# Fitting an antibody to the loops of a DUF6221 protein

The surface this antibody covers is a stretch of loops and short helical turns, rich in aromatic side chains and exposed backbone, on a DUF6221 family protein from *Micromonospora tulbaghiae*. All structures and binding effects here are computed, not measured, and may be mistaken.

Target: MTDERVLWLEKQLDATEQLAQAYLNRREREGTDRETWAYKLLVAEVDVKRRVLARHAPEDHFLHGTICTWCSTPQTGAYQSWPCPDIRDSASPYAGEPGYREQWRPAEVEAAG

Starting antibody Fv: VH: QVQLVQSGAEVKKPGSSVKVSCKASGGIFGRLDISWVRQAPGQGLEWMGWIRPIKSTTNYAQKFQGRVIITADESSNTAYMELNSLKSEDTAVYYCAKISYTRSNKERRSSTPALDIWGQGTMVTVSS VL: DIVLTQTPLSLPVSLGDQASISCRSSQSLLYSNGNTLLHWYLQKPGQSPKLLIYKGSNRYSGVPDRFSGSGSGTDFTLKISRVEAEDLGVYFCSQIDQGERYTFGAGTKLELK

A model of the two together, with the target as the first chain:
């Protein structure tokens, strides 16, 4: 259950939240502040990514290797390897950090239209 | 002790539907991966399909696609199997079985699914 | 669909005899990751099936060591070194394919002469 890639991403998310919380804990208030709002939003975004990671957790499939069960559809034989696109997106802000695996980089998003 | 308790015997007319329940009790950890297998009188075992609670993912045997619906209620640890458009050849004992992931030689290899805990069976009789 | 053919369909024995039951698969059950997904079940009279052997040769918890499984690829054998009264019933082999679909053999009834 403890995949080192999951642990690495959790560590990045924890570090992001700790930084944001340290700022918020020192913050003095006179009303809404753009930096205070931004750090509160960042904490909320980390919570979103934690839920994505939990929902899209890797599974060691007995025949298909490490898959994302959430994204896989056994009825049609469509098994999604882990990391799935949602995990790749969630990890992409940390592409500059030690331990990031370059093959995780999401494909470029084409412009609509 | 983990147990699977199924609903009682049913007698049905051709063309009708049946819905069999399978409740897990005793030491369940909140996962309910359930497979359904039937056995006609004097015959062998026939796999119908399974469900995993994650996304209510299902996989049905080709023979039963379009006629079988397997569902689960995580809050009550109960799985259901509904078989529609019943025919006399659907007369059988219907079993639910828990899918467990067994290991070989400790944890050196990926776990393998197996049907290790079975319900008591539900007799469904389809008669004209 | 993978077809499992069991022989014999009926096996009369005396208590204390050695018994041997064959299961042949229409396709190899040896997958590229080294897994063999052939299992054996026993259904005693009036009871639900019970798992005996998984992955060809591994005894499930509580199964006596007089039961042994062997074989690979397409040919598998279940042996009982000394049949006891509690061993009587119908033995089924089963397999799980790459689409996570199951099939069973027709069964072998182990019964007293």
């Amino acid at each position: 259950m403890t995949d080192e890639r999951v642990l690495w991403l959790e560590k990045q998310l924890d570090a992001t939240e700790q930084l944001a919380q340290a700022y918020l804990n020192r913050r003095e208030r006179e009303g809404t502040d753009r930096e205070t709002w931004a750090y509160k939003l960042l904490v909320a975004e980390v919570d979103v990514k934690r839920r994505v990671l939990a929902r899209h957790a890797p599974e060691d499939h007995f025949l298909h290797g490490t898959i994302c069960t959430w994204c896989s559809t056994p009825q049609t034989g469509a098994y999604q390897s882990w990391p799935c696109p949602d995990i790749r997106d969630s990890a992409s802000p940390y592409a500059g950090e030690p331990g990031y695996r370059e093959q995780w980089r999401p494909a470029e998003v084409e412009a609509a239209g | 002790q983990v147990q699977l308790v199924q609903s009682g015997a049913e007698v049905k007319k051709p063309g009708s539907s049946v819905k069999v329940s399978c409740k897990a009790s005793g030491g369940i950890f909140g996962r309910l991966d359930i497979s359904w297998v039937r056995q006609a009188p004097g015959q062998g075992l026939e796999w119908m399909g399974w469900i995993r609670p994650i996304k209510s993912t299902t996989n049905y045997a080709q023979k039963f696609q379009g006629r079988v619906i397997i569902t689960a209620d995580e809050s009550s640890n109960t799985a259901y199997m509904e078989l529609n458009s019943l025919k006399s050849e659907d007369t059988a004992v219907y079993y639910c079985a828990k899918i467990s992931y067994t290991r070989s030689n400790k944890e050196r290899r990926s776990s393998t699914p197996a049907l290790d805990i079975w319900g008591q069976g539900t007799m469904v009789t389809v008669s004209s | 669909d993978i077809v499992l053919t069991q022989t014999p369909l009926s096996l009369p024995v005396s208590l204390g005899d050695q018994a041997s039951i064959s299961c042949r698969s229409s396709q190899s059950l040896l997958y590229s990751n080294g897994n063999t997904l052939l299992h054996w079940y026993l259904q005693k009279p009036g009871q639900s099936p019970k798992l005996l052997i998984y992955k060809g040769s591994n005894r499930y918890s509580g199964v006596p060591d007089r039961f042994s499984g062997s074989g690979s690829g397409t040919d598998f054998t279940l042996k009982i070194s000394r049949v006891e009264a509690e061993d009587l019933g119908v033995y089924f082999c089963s397999q799980i394919d790459q689409g996570e679909r199951y099939t069973f053999g027709a069964g072998t009834k182990l019964e007293l002469k």

Numbering is sequential along each chain. Binder residues are labelled heavy or light, and all others belong to the target. Initially, the light chain surrounds target Phe62 and Leu63, while the heavy CDR-H2 loop rests against Trp70 and Pro74. Each mutant is built from the best design so far, called the current lead, and compared with it.

## The light-chain loops

The mutant with light p.Asp97Gly and p.Glu100Ile is set against the starting design, and its predicted binding is inferior. Light Asp97 only grazes target Leu63, but light Glu100 hydrogen-bonds to His61 and Tyr79, which an isoleucine side chain cannot do. That loss is a plausible cause, although the mutant has no reliable bound structure to inspect.

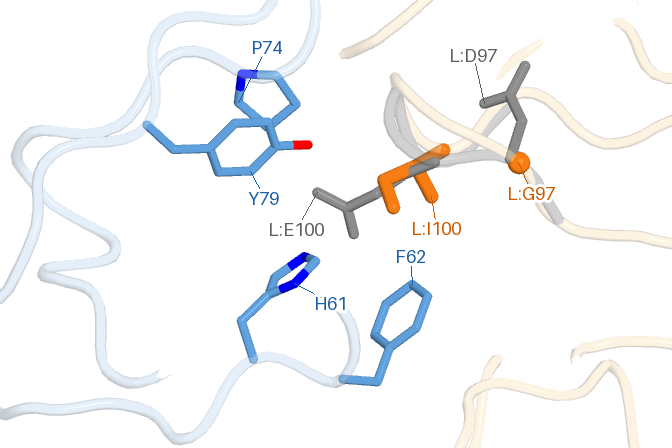
Light p.Glu100Ile and p.Asp97Gly, laid onto the earlier pose near target His61, Phe62, Pro74 and Tyr79, with old side chains gray, new ones orange and target residues blue. The close-ups each come from a single predicted structure, whose polar contacts are dashed; only those that persist from model to model count as bonds in the text.

Placing light p.Tyr31Phe, p.Leu37Tyr and p.Asp97Glu in the current lead shifts predicted binding unfavorably. Light Tyr31 originally lies against target Leu63, and light Leu37 against both Phe62 and Leu63. A bulkier tyrosine might crowd this hydrophobic patch, but the mutant's placement is too uncertain to tell.

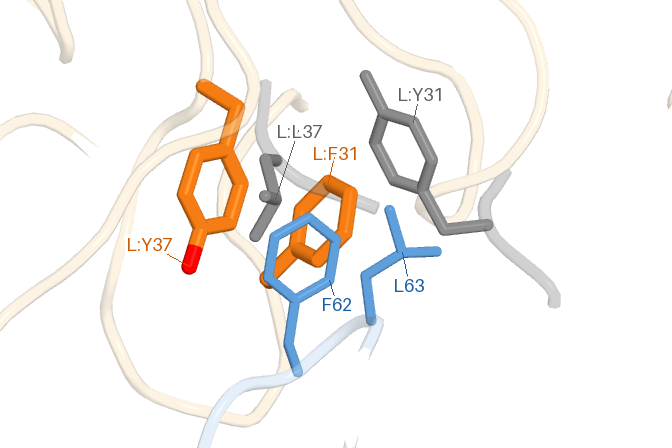
Light p.Leu37Tyr and p.Tyr31Phe beside target Phe62 and Leu63.

## Around target Pro74 and Phe62

For heavy p.Thr57Glu with light p.Gly99Tyr, the computed verdict is favorable, and this mutant becomes the current lead. Light Gly99 only skims the target, whereas tyrosine lays its ring against Thr76 and Gly77. Heavy position 57 trades its contact with Pro74 for a looser touch along Ser72 to Gln75. Nearby, heavy Asn59 meets Gln75, and the backbone of light Gln98 bonds to Tyr79. The added aromatic surface probably helps, though the two mutations are not separated.

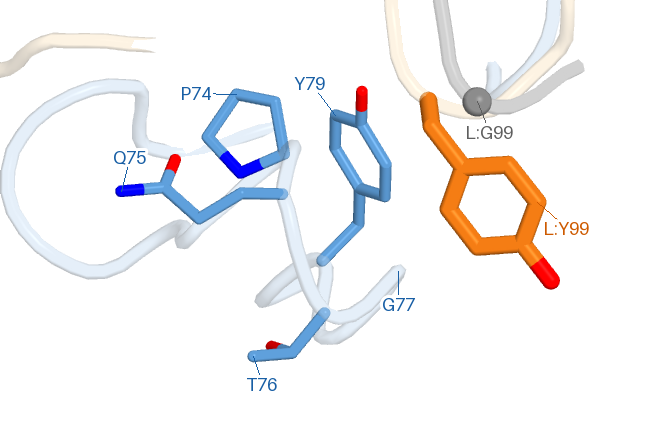
Light p.Gly99Tyr beside target Pro74, Gln75, Thr76, Gly77 and Tyr79.

Following heavy p.Pro113Met with light p.Asn33Ile and p.Tyr99Asn, the antibody is expected to bind more weakly. Heavy Pro113 and light Asn33 both engage target Phe62, and neither replacement keeps a steady contact. Light Asn99 bonds to the Pro74 backbone but gives up the ring's coverage of Thr76 and Gly77. The pose shifts, and light Asn35 loses its bond to Phe62. New salt bridges from heavy Arg108 to Asp3 and Asp60 apparently do not compensate.

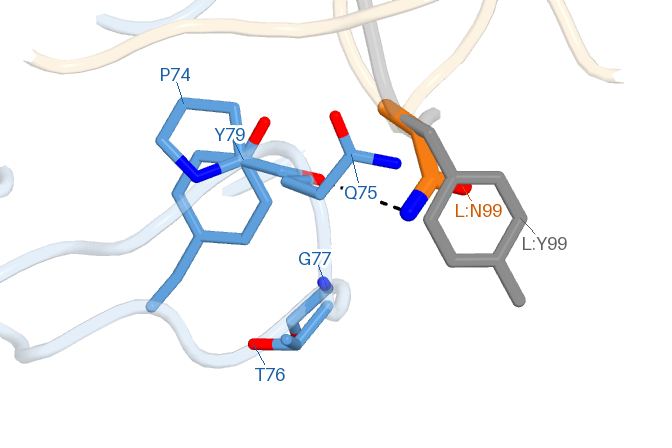
Light p.Tyr99Asn near target Pro74, Thr76 and Gly77.

Set against the current lead, light p.Asn33Ile, p.Glu100Ile and p.Arg101Ser give far inferior predicted binding. The original side chains hydrogen-bond to the target: light Asn33 to the Phe62 backbone, light Glu100 to His61 and Tyr79, and light Arg101 to the Gln75 backbone. No dependable complex emerges, perhaps because isoleucine cannot supply such bonds and serine has little reach.

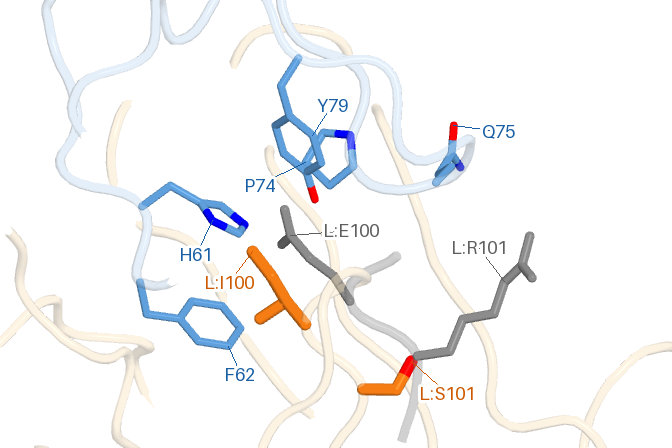
Light p.Glu100Ile and p.Arg101Ser near target His61, Gln75 and Tyr79.

## CDR-H2 and the neighboring loops

Introducing heavy p.Ile54Phe and p.Arg108Gly leaves predicted binding about where it was, so the lead is unchanged. Heavy Ile54 touches target Thr69 and Trp70, and phenylalanine keeps the Trp70 contact, suggesting that either hydrophobic side chain can serve. Heavy position 108 has no lasting contact before or after.

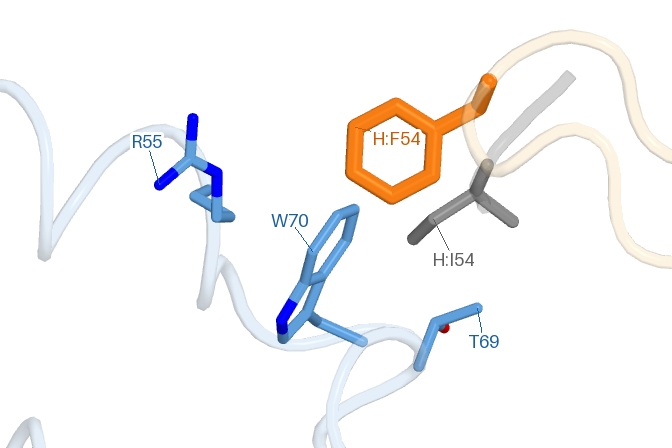
Heavy p.Ile54Phe beside target Arg55, Thr69 and Trp70.

With heavy p.Glu57Asn and p.Pro113Ile plus light p.Asp97Gln, the computed verdict is strongly unfavorable. Heavy Glu57 and light Asp97 only brush the target, while heavy Pro113 sits against Phe62. Proline also restrains the backbone, so replacing it may loosen CDR-H3. Without a trustworthy pose, this remains conjecture.

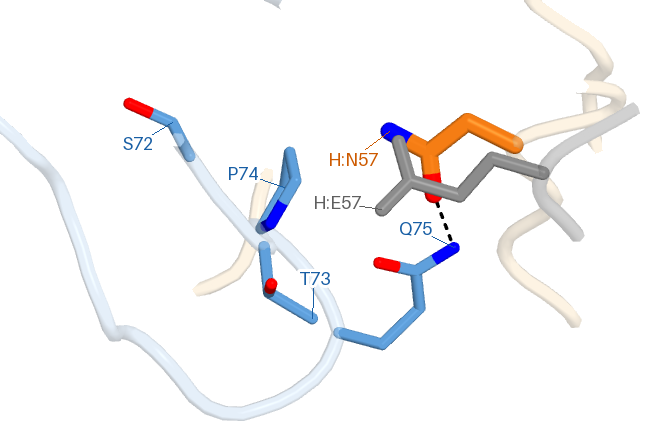
Heavy p.Glu57Asn near target Ser72, Thr73, Pro74 and Gln75.

After heavy p.Glu57Leu and light p.Glu100Ile, modelled binding is much weaker, and the antibody cannot be placed reliably. Both mutations turn an acid into a hydrocarbon. Heavy Glu57 is only loosely engaged, so suspicion falls more on losing the bonds from light Glu100 to target His61 and Tyr79.

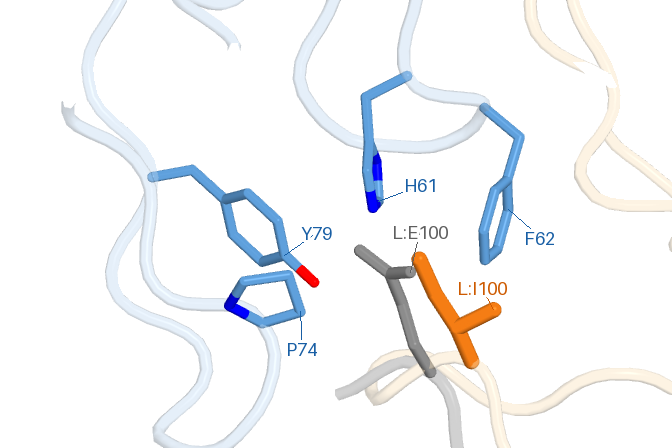
Light p.Glu100Ile among target His61, Phe62, Pro74 and Tyr79.

The mutant carrying light p.Tyr31Phe, p.Ile96Thr and p.Asp97Val is predicted to be far inferior to the current lead. Light Tyr31 and Ile96 flank target Leu63 and Phe62 respectively, with light Asp97 at the fringe. Threonine offers Phe62 less hydrophobic surface, but no clear structure confirms this explanation. Light positions 31 and 97 have now changed repeatedly in mutants that fare worse, never alone.

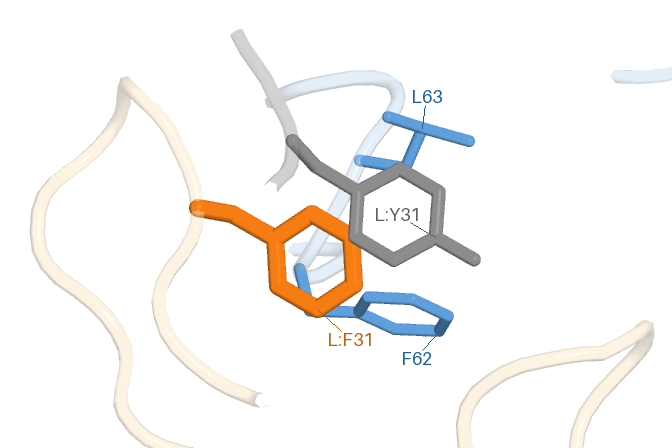
Light p.Tyr31Phe beside target Phe62 and Leu63.

Putting heavy p.Lys55Ile with light p.Asn35Val and p.Tyr99Thr into the current lead shifts predicted binding sharply for the worse. Heavy Lys55 and light Asn35 bond to the backbone of target Trp70 and Phe62 respectively, and their nonpolar replacements cannot. Threonine is also much smaller than the ring covering Thr76 and Gly77. Any of these could explain why no convincing pose is found.

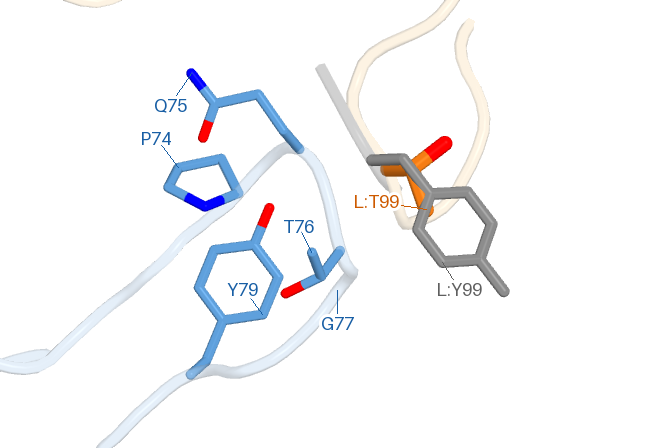
Light p.Tyr99Thr near target Gln75, Thr76 and Gly77.

For heavy p.Pro53Ile, p.Ile54Phe and p.Ser111Arg, the computed verdict is favorable, giving a new lead. Heavy Ser111 merely skirts target Asp60 and Phe62, whereas the long, positive arginine forms a salt bridge with Glu59. Heavy Phe54 retains contact with Thr69 and Trp70, and heavy position 53 stays off the target. Heavy Arg52 and Lys55 now engage Thr69, and heavy Arg108 pairs with Asp60. Since heavy p.Ile54Phe earlier appeared in a neutral mutant, charge pairing or a reshaped CDR-H2 seems the likelier source of the gain.

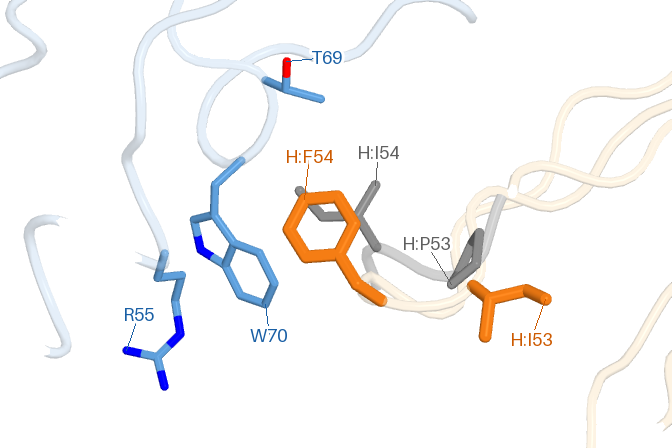
Heavy p.Ile54Phe and p.Pro53Ile near target Arg55, Thr69 and Trp70.

## CDR-H3 and CDR-L3

Following heavy p.Arg108Gly and p.Arg109Lys with light p.Gln98Glu, the antibody is expected to bind about as strongly as before, and the current lead stays. Glycine forfeits the salt bridges of heavy Arg108 to target Asp3 and Asp60, but also removes a positive charge close to Arg5, which may offset the loss. Heavy position 109 loses only glancing contacts. Light position 98 keeps its backbone bond to Tyr79, and heavy Gln65 gains a bond to Gln75.

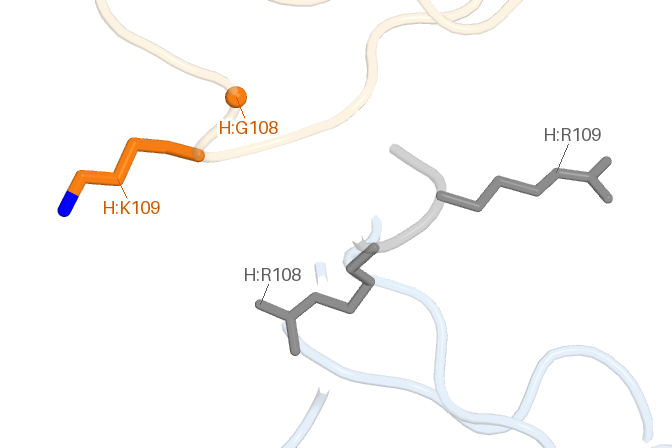
Heavy p.Arg108Gly and p.Arg109Lys, with the old binder laid onto the new pose and no target residue close enough to draw.

Set against the current lead, heavy p.Arg109Lys and p.Ser110Asn with light p.Gln98Glu give superior predicted binding, and all three are carried forward. The mutated residues' contacts explain little: heavy positions 109 and 110 still just graze target Asp60, and light Glu98 keeps the backbone bond to Tyr79. However, heavy Arg103 gains a salt bridge with Glu59, so the benefit may be indirect. This mutant differs from the previous one only in retaining heavy Arg108 and adding heavy Asn110.

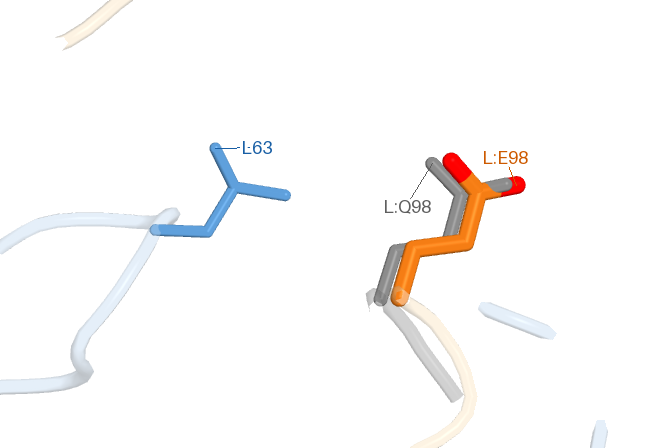
Light p.Gln98Glu near target Leu63.

Adding heavy p.Glu107Thr and light p.Tyr99Ser shifts predicted binding unfavorably. Heavy Glu107 rests against target Met1, a contact threonine loses. Serine only skims the surface in place of the tyrosine's fit against Thr76 and Gly77. Heavy Glu57 and Thr58 also let go of Gln75, although light Glu98 gains a backbone bond to His64. The result again suggests that light position 99 benefits from bulk.

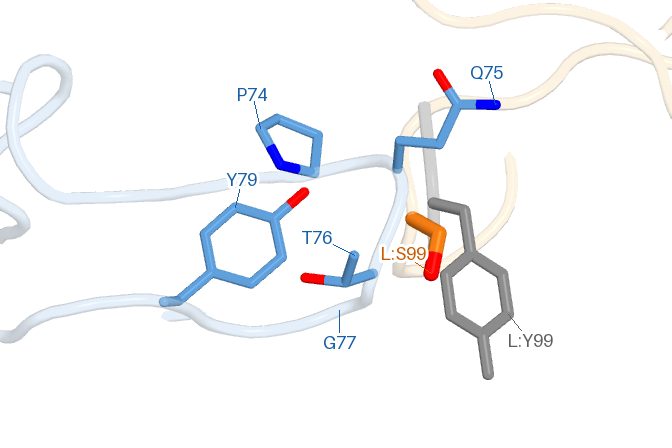
Light p.Tyr99Ser near target Pro74, Thr76, Gly77 and Tyr79.

Looking at heavy p.Pro113Tyr with light p.Ile96Asp and p.Glu100Ile, the computed verdict is strongly unfavorable. All three original residues border target Phe62. The mutations bring bulk and a negative charge toward that ring while removing the side chain that bonds to His61 and Tyr79. These are plausible penalties, but no credible pose is available to distinguish them.

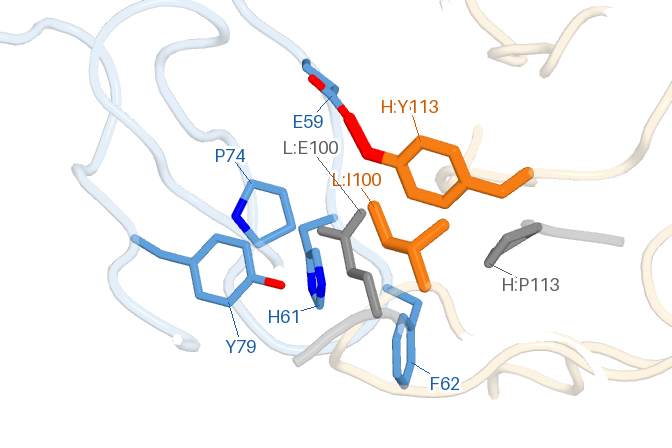
Light p.Glu100Ile and heavy p.Pro113Tyr near target His61, Phe62 and Tyr79.

## The whole interface

The best design carries heavy p.Pro53Ile, p.Ile54Phe, p.Thr57Glu, p.Arg109Lys, p.Ser110Asn and p.Ser111Arg, plus light p.Gln98Glu and p.Gly99Tyr. Its predicted binding is far better than that of the starting design, and its interface is modelled with moderate confidence.

Final antibody Fv: VH: QVQLVQSGAEVKKPGSSVKVSCKASGGIFGRLDISWVRQAPGQGLEWMGWIRIFKSETNYAQKFQGRVIITADESSNTAYMELNSLKSEDTAVYYCAKISYTRSNKERKNRTPALDIWGQGTMVTVSS VL: DIVLTQTPLSLPVSLGDQASISCRSSQSLLYSNGNTLLHWYLQKPGQSPKLLIYKGSNRYSGVPDRFSGSGSGTDFTLKISRVEAEDLGVYFCSQIDEYERYTFGAGTKLELK

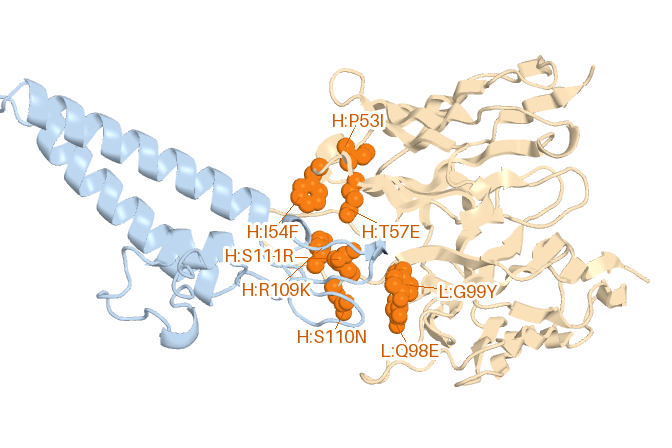
The final complex, with the target pale blue, the binder pale orange and side chains that differ from the start as orange spheres.

The predictions favor a snug hydrophobic surround for target Phe62 and Leu63, supplied by heavy Pro113 and light Tyr31 and Leu37. They also favor polar partners: light Asn33 and Asn35 for the Phe62 backbone, light Glu100 for His61 and Tyr79, and heavy Lys55 for the backbone around Trp70. Large rings suit the neighboring surfaces, with light Tyr99 over Thr76 and Gly77 and heavy Trp50 against Pro74. Heavy position 54 accepts isoleucine or phenylalanine beside Trp70.

At the acidic edge, the favored design presents heavy Arg103 and Arg111 to target Glu59, while heavy Arg108 appears more dispensable. Because the mutations come in groups, these individual preferences remain inferences. The predictions argue against making the hydrogen-bonding side chains nonpolar, shrinking light Tyr99, or disturbing heavy Pro113 and light Ile96 and Asp97 around target Phe62.